# Designing a minibinder against a bacterial DUF2513 domain-containing protein

The target is a bacterial DUF2513 domain-containing protein.

Target sequence: MKLDKDLVREILLAIEASDKTPDSWINLAIESHSKDEVSYHVMLLHEAGLIVAQDLCSMSDFDWRPQRLTIRGHEFLDTIRDREVWRLTKAGAEKAGGVSLAVMLEIGKAYGKQVLKDRLGIDLP

Starting minibinder sequence: SNEEAEEVRDLGKLFLAFYGDLFTPEQKREVERTTEEYIALAETDPDAVEKFLAFLRDFLLKHQ

Every structure and binding outcome here is a computer prediction, and none has been measured in the laboratory.

## 1. Arg57Val

Q: By your best estimate, does Arg57Val in the binder's third helix strengthen, weaken or preserve binding?

A: Weakens it, by this estimate. The starting sequence remains the working design, the one on which the next variant is built. A long, positively charged side chain gives way to a short, branched, nonpolar one that generally suits helices less well. Neither binder can be placed reliably on the target, so no contact explains the loss.

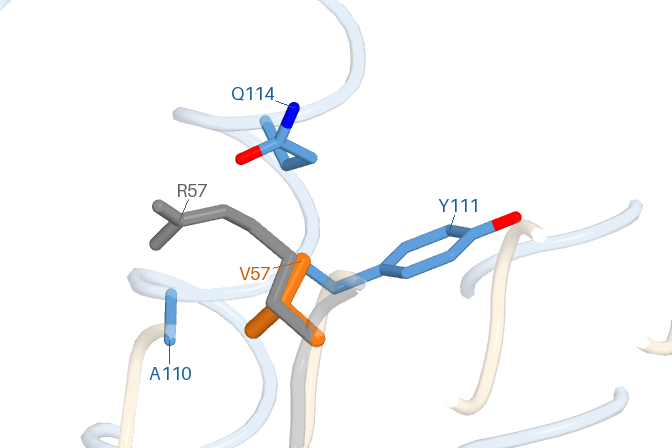
Arg57Val near target Ala110, Tyr111 and Gln114, with the old binder laid onto the new pose, the old side chain gray, the new one orange and target residues blue. These views use one predicted model apiece and draw its polar contacts as dashes; the text counts only contacts that most of the models share.

## 2. Arg57Phe

Q: Is the Arg57Phe variant predicted to be the better binder here?

A: No, predicted worse, so the binder keeps Arg57. Phenylalanine offers more bulk than valine, but the binding arrangement is still uncertain. Since both a small and a large nonpolar residue fall short, the loss of charge or polarity may matter more than size.

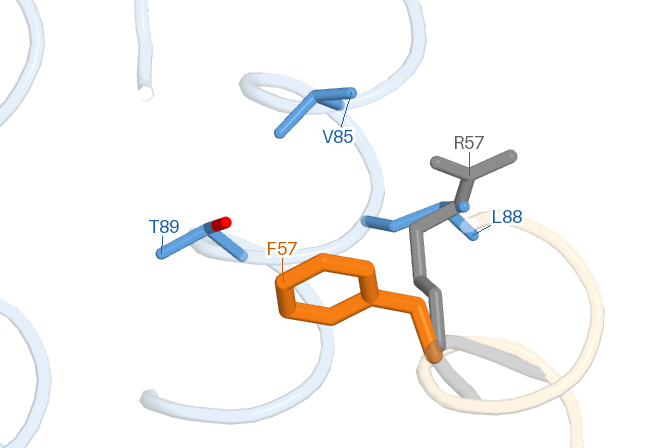
Arg57Phe near target Val85, Leu88 and Thr89, with the old binder laid onto the new pose.

## 3. Leu11Glu

Q: Tell me plainly, is Leu11Glu expected to help or harm binding?

A: Neither, really, and it is set aside. The mutation trades a hydrophobic side chain in the binder's first helix for an acidic one. Both suit a helix, and neither gives a dependable picture of the complex.

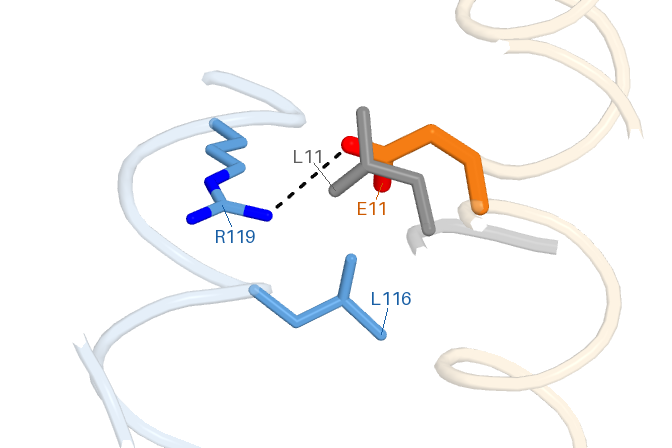
Leu11Glu with target Leu116 and Arg119.

## 4. Asp10Trp and Leu53Asp

Q: Would you estimate that Asp10Trp and Leu53Asp together strengthen, weaken or preserve binding?

A: They preserve it, by this estimate, and neither is kept. The binder's first helix exchanges an acid for a large aromatic ring, while its third exchanges a leucine for an acid. The docking remains unsettled, and this variant alone cannot separate the two effects.

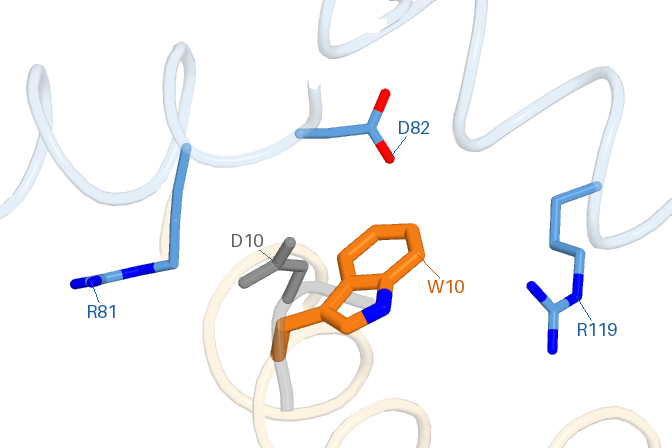
Asp10Trp with target Arg81, Asp82 and Arg119.

## 5. Ala54Glu

Q: Is Ala54Glu predicted to make a better binder?

A: No, predicted comparable, and the working design keeps Ala54. Glutamate adds length and negative charge to this position in the third helix. With no trustworthy placement before or after, there is no evidence that it finds a partner on the target.

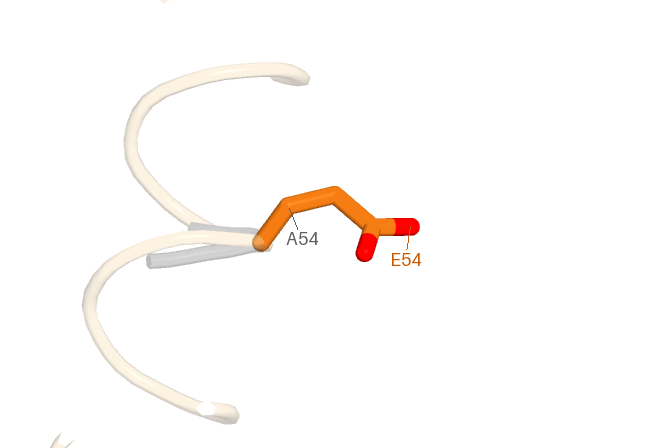
Ala54Glu, with no target residue close enough to be drawn.

## 6. Leu53Asp

Q: In plain terms, does Leu53Asp alone help or harm predicted binding?

A: Neither, so Leu53 stays in the binder's third helix. Aspartate would usually be costly in place of a well-buried leucine. However, neither version has a well-defined interface, so the tie says little about what this position needs in a settled complex.

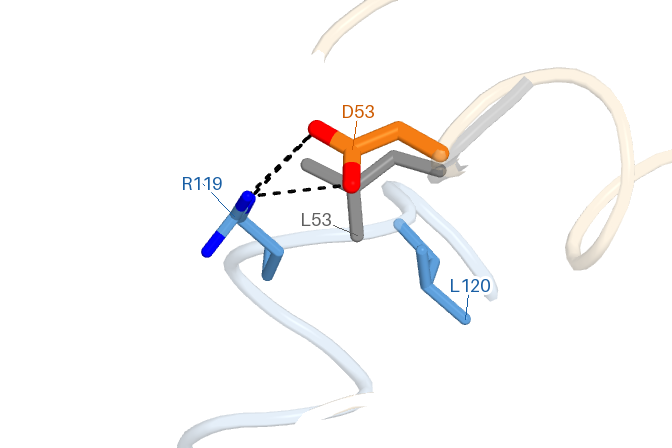
Leu53Asp with target Arg119 and Leu120.

## 7. Phe55Trp

Q: What is your estimate for Phe55Trp: stronger, weaker or unchanged binding?

A: About unchanged, by this estimate, and the mutation is dropped. This position in the binder's third helix stays aromatic, gaining a larger ring system and a hydrogen bond donor. Where the binder sits on the target remains unclear with either residue.

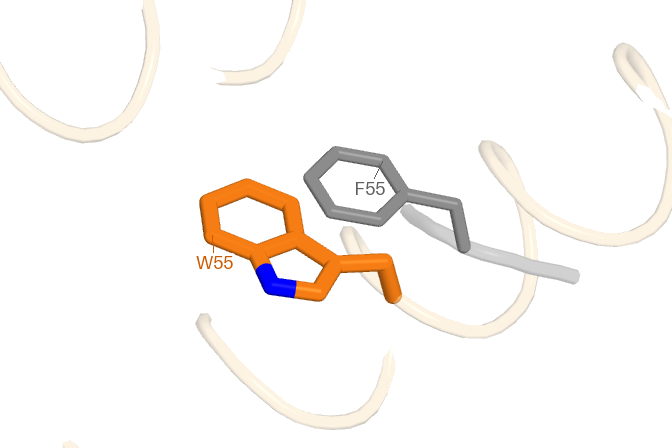
Phe55Trp, with no target residue near enough to show.

## 8. Lys13Asn and Glu50Asp

Q: Is the variant with Lys13Asn and Glu50Asp predicted to bind better?

A: No, predicted comparable, and neither mutation goes forward. The binder loses a positive charge in its first helix and shortens an acidic side chain in its third. The modelled complexes are too uncertain to assign contacts to either position.

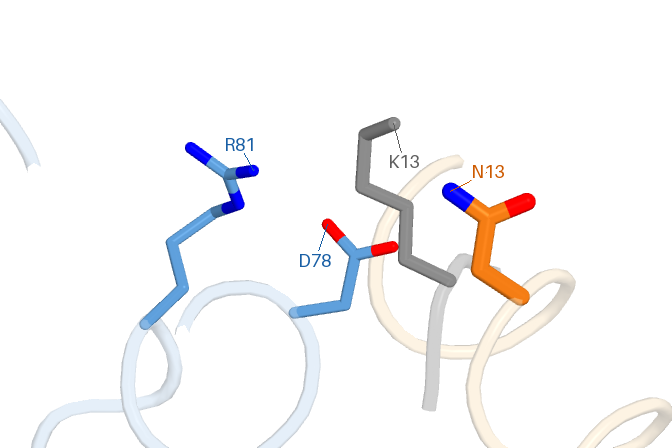
Lys13Asn with target Asp78 and Arg81.

## 9. Arg57Lys

Q: Put simply, should we expect Arg57Lys to help or harm binding?

A: Neither, according to the prediction, so the binder retains Arg57. Lysine is long, flexible and positive like arginine, and it holds level where valine and phenylalanine lose ground. That suggests a preference for this kind of side chain, although there are no reliable contacts to support the inference.

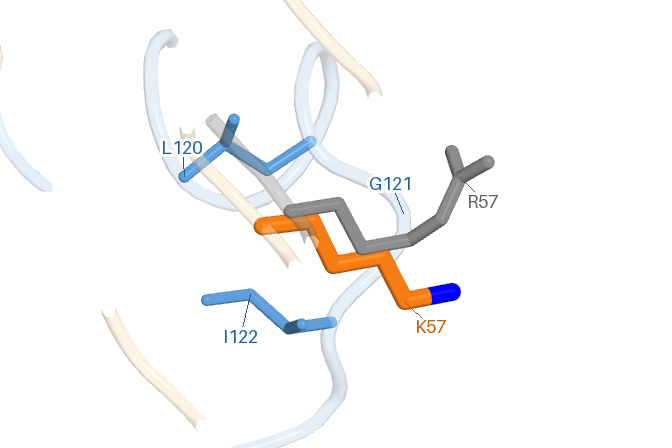
Arg57Lys with target Leu120, Gly121 and Ile122.

## 10. Leu11Glu and Leu60Tyr

Q: Could you estimate whether Leu11Glu with Leu60Tyr strengthens, weakens or preserves binding?

A: The pair preserves it, by this estimate, and the working design is still the starting sequence. Leu11Glu makes little difference alone, and adding a larger, partly polar tyrosine near the end of the binder's third helix changes little more. The binder again has no clear position on the target.

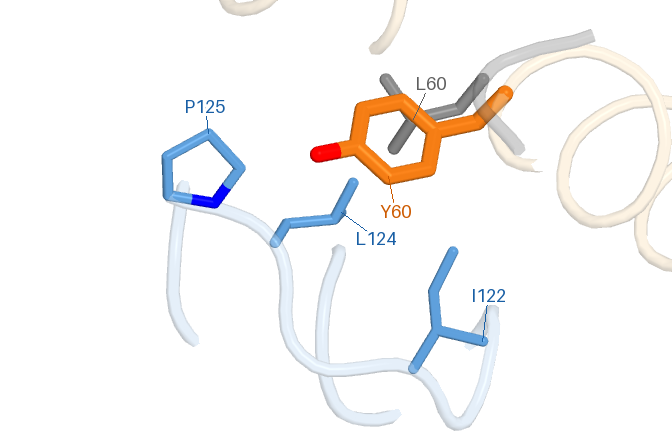
Leu60Tyr with target Ile122, Leu124 and Pro125.

## 11. Arg9Tyr

Q: Is the Arg9Tyr variant predicted to be the better binder?

A: Yes, predicted better, and it becomes the working design. With Arg9 the binder has no dependable placement, whereas Tyr9, in its first helix, now rests against target Arg81. An aromatic ring is a good partner for arginine's flat, charged end and its hydrocarbon stem. Removing a positive charge that could repel target Arg81 may also contribute.

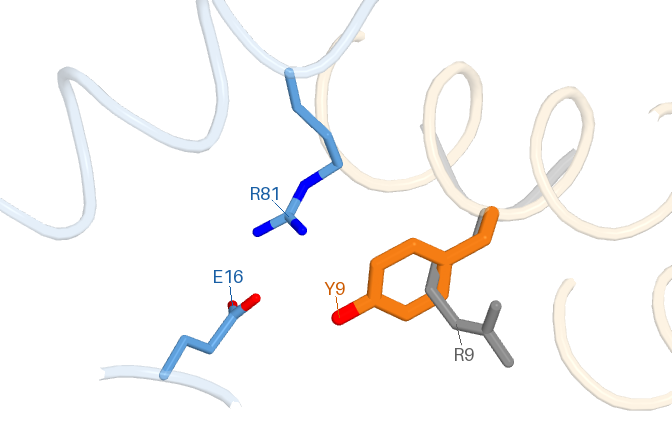
Arg9Tyr with target Glu16 and Arg81.

## 12. Arg57Trp

Q: Tell me plainly, does adding Arg57Trp help or harm predicted binding?

A: Harms it, by a wide margin, and the mutation is rejected. In the working design, Arg57 only grazes target Leu120 and Gly121, where a helix gives way to a loop. With tryptophan, the binder can no longer be placed with confidence.

Such light contact does not by itself explain so large a loss. Taken with the valine, phenylalanine and lysine variants, it suggests that this position suits a flexible, charged side chain better than a hydrophobic one.

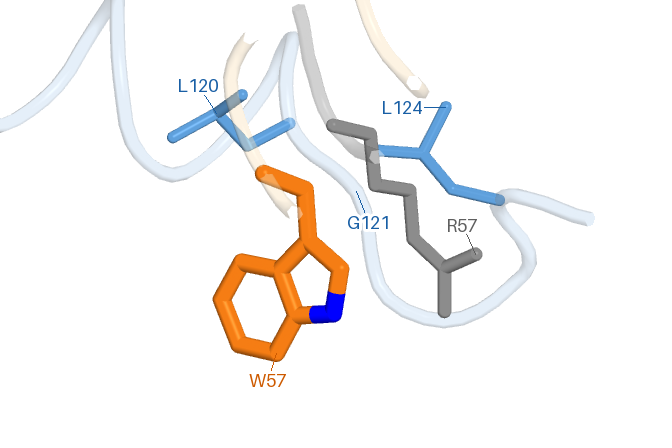
Arg57Trp with target Leu120, Gly121 and Leu124.

## 13. Asp10Asn and Phe18Asn

Q: By your best estimate, do Asp10Asn and Phe18Asn together strengthen, weaken or preserve binding?

A: They strengthen it greatly, by this estimate, and both enter the working design. Both lie in the binder's first helix. Binder Asp10 lies against target Arg81 and Asp82, which puts its negative charge close to that of Asp82. Neutral Asn10 keeps the Arg81 contact without that pairing of like charges.

Binder Phe18 contacts target Thr79, Lys109, Gly112, Lys113 and Leu116. The smaller Asn18 reaches only Lys113 and Leu116, but adds a hydrogen bond to the backbone of target Lys113. The gain could come from relieved repulsion, the new bond or the removal of a bulky ring. Because the mutations arrive together, neither can take the credit alone.

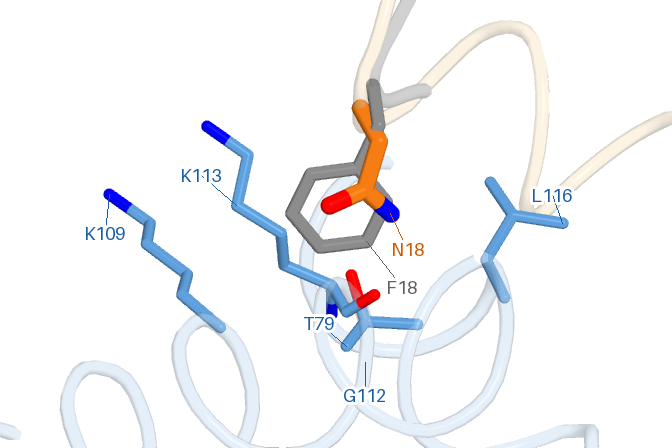
Phe18Asn with target Thr79, Lys109, Gly112, Lys113 and Leu116.

## 14. Lys13Asn

Q: Is Lys13Asn on its own predicted to improve on the working design?

A: No, predicted far worse, so Lys13 stays in the binder's first helix. Both lysine and asparagine sit against target Asp78, and the variant even gains a hydrogen bond from binder Arg57 to the backbone of target Leu120. The contacts therefore do not account for the drop.

One plausible reason is that a long, positive side chain complements the acidic Asp78 better than a short, neutral one. The same mutation makes little difference alongside Glu50Asp in variant 8, perhaps because that binder has no settled interface to lose.

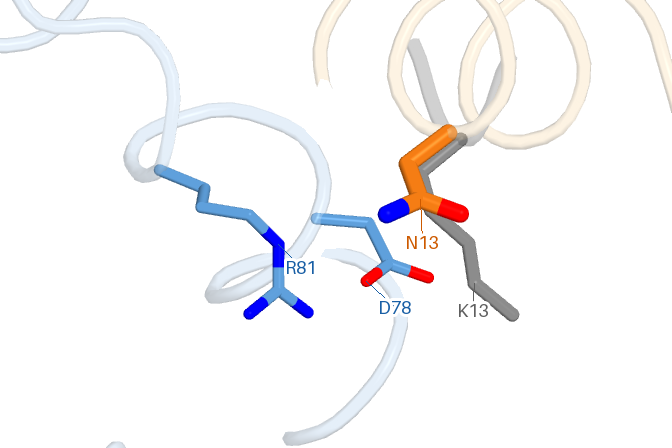
Lys13Asn with target Asp78 and Arg81.

## 15. Leu53Tyr

Q: Plainly, is Leu53Tyr expected to help or harm binding?

A: Neither, really, and the working design keeps Leu53. From the binder's third helix, leucine touches target Arg119, while tyrosine leans on target Leu120 instead. Elsewhere, binder Tyr19 gains contact with target Ile122, and binder Arg57 forms a hydrogen bond to the Leu120 backbone. However, the salt bridge between binder Glu7 and target Arg119 disappears, so the gains and the loss may roughly cancel.

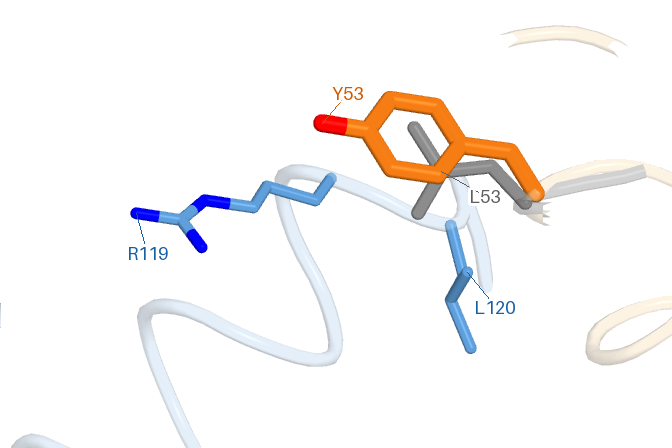
Leu53Tyr with target Arg119 and Leu120.

## 16. Leu56Met

Q: Would you estimate that Leu56Met strengthens, weakens or preserves binding?

A: Preserves it, by this estimate, and the mutation is not adopted. Either residue in the binder's third helix nestles against target Leu120. Methionine is more flexible than leucine but similar in size and also hydrophobic, so it probably does much the same job.

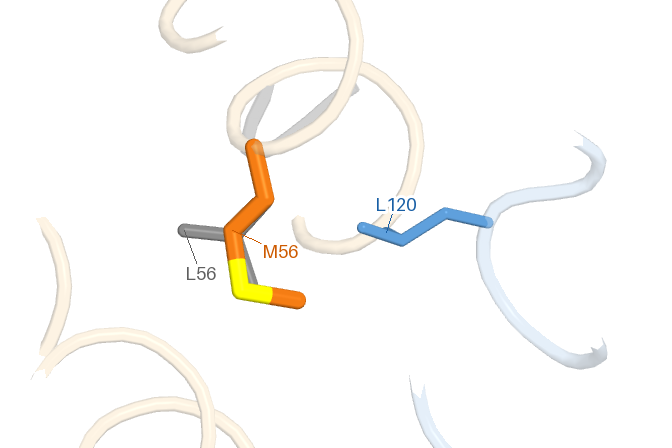
Leu56Met with target Leu120.

## 17. Asn18Ile

Q: Is the Asn18Ile variant predicted to be the better binder here?

A: Yes, predicted better, and Ile18 joins the working design. This first-helix position gives up its hydrogen bond to the backbone of target Lys113. It still touches target Lys113 and Leu116, and now reaches Lys109 and Gly112 too. Binder Ala17 also comes into contact with target Asp78.

This patch of target helix offers a leucine, the hydrocarbon stems of lysines and the space over a glycine. Covering it with a nonpolar side chain appears to be worth more than the hydrogen bond. Isoleucine is not compared directly with the original phenylalanine in an otherwise identical binder, so their order remains open.

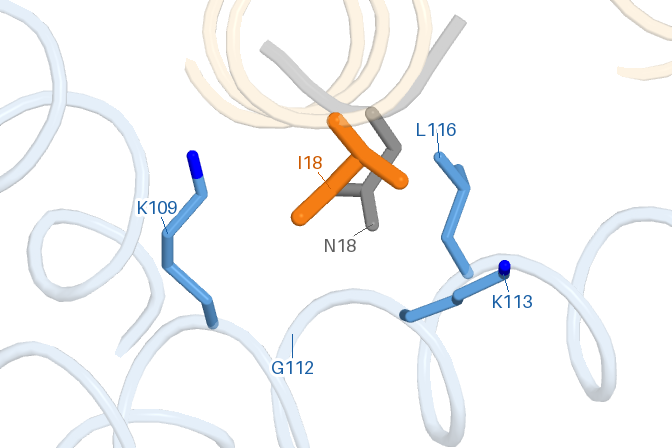
Asn18Ile with target Lys109, Gly112, Lys113 and Leu116.

## 18. Leu56Met

Q: Tell me plainly, with Ile18 in the binder, does Leu56Met help or harm predicted binding?

A: Neither, really, and Leu56 stays. Methionine again takes over leucine's contact with target Leu120. Binder Arg57 gains a hydrogen bond to the Leu120 backbone, and binder Leu60 meets target Leu124, yet these additions bring no clear advantage. Extra contacts in a model do not necessarily make a better design.

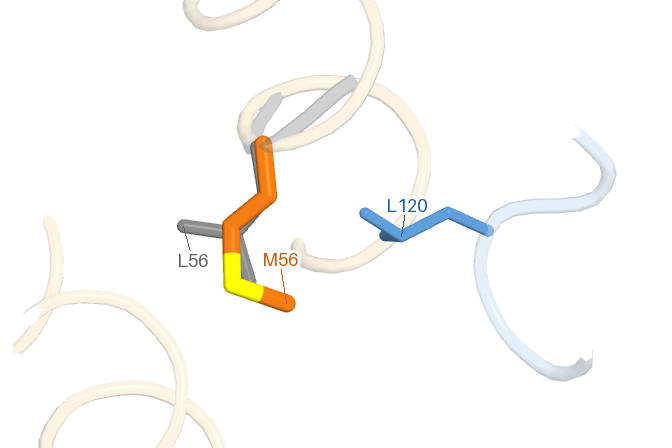
Leu56Met beside target Leu120.

## The final design

The best design overall comes from variant 17. It carries Arg9Tyr, Asp10Asn and Phe18Ile, the last reached by way of asparagine. It is predicted to bind far better than the starting sequence, and its interface is modelled with confidence.

Final sequence: SNEEAEEVYNLGKLFLAIYGDLFTPEQKREVERTTEEYIALAETDPDAVEKFLAFLRDFLLKHQ

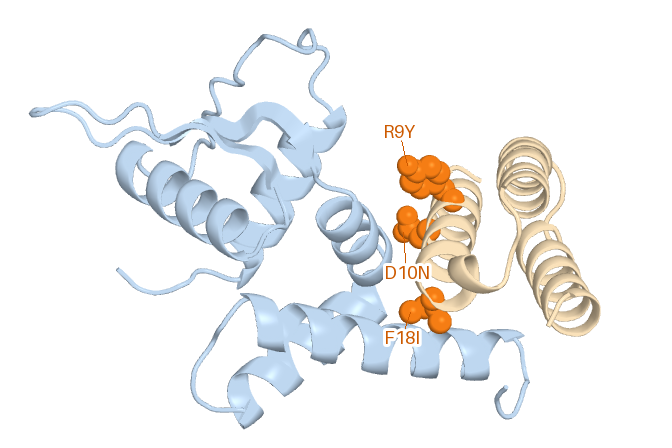
The whole final complex, with the target pale blue, the binder pale orange and the side chains that differ from the start as orange spheres.

## What this target wants from a binder

The predictions favor an interface carried mainly by the binder's first helix. Against target Arg81, they favor aromatic Tyr9 over arginine. Neutral Asn10 also meets Arg81 and avoids placing an acid beside target Asp82, though its benefit is seen only in a paired change. Binder Lys13 and Ala17 face target Asp78, and the long, positive side chain at position 13 appears especially important.

The neighboring surface appears to suit hydrophobic side chains. Binder Ile18, favored over asparagine, covers target Lys109, Gly112, Lys113 and Leu116. Binder Leu14, Phe15 and Tyr19 also gather around target Leu116, and binder Glu7 forms a salt bridge with target Arg119, although none of these positions is varied.

From the binder's third helix, Leu53, Leu56 and Arg57 meet target Leu120, with Leu53 also touching target Arg119. Tyrosine at 53 and methionine at 56 are tolerated without gain. Position 57 fares best with a flexible, positive side chain, with lysine matching arginine in the starting design.

The predictions argue against valine or aromatic residues at binder position 57, against asparagine at 13 once the interface has formed, and probably against like charges facing target Arg81 and Asp82. Binder Asp21 still sits close to target Glu75, and whether removing that like-charge pairing would improve predicted binding is untested.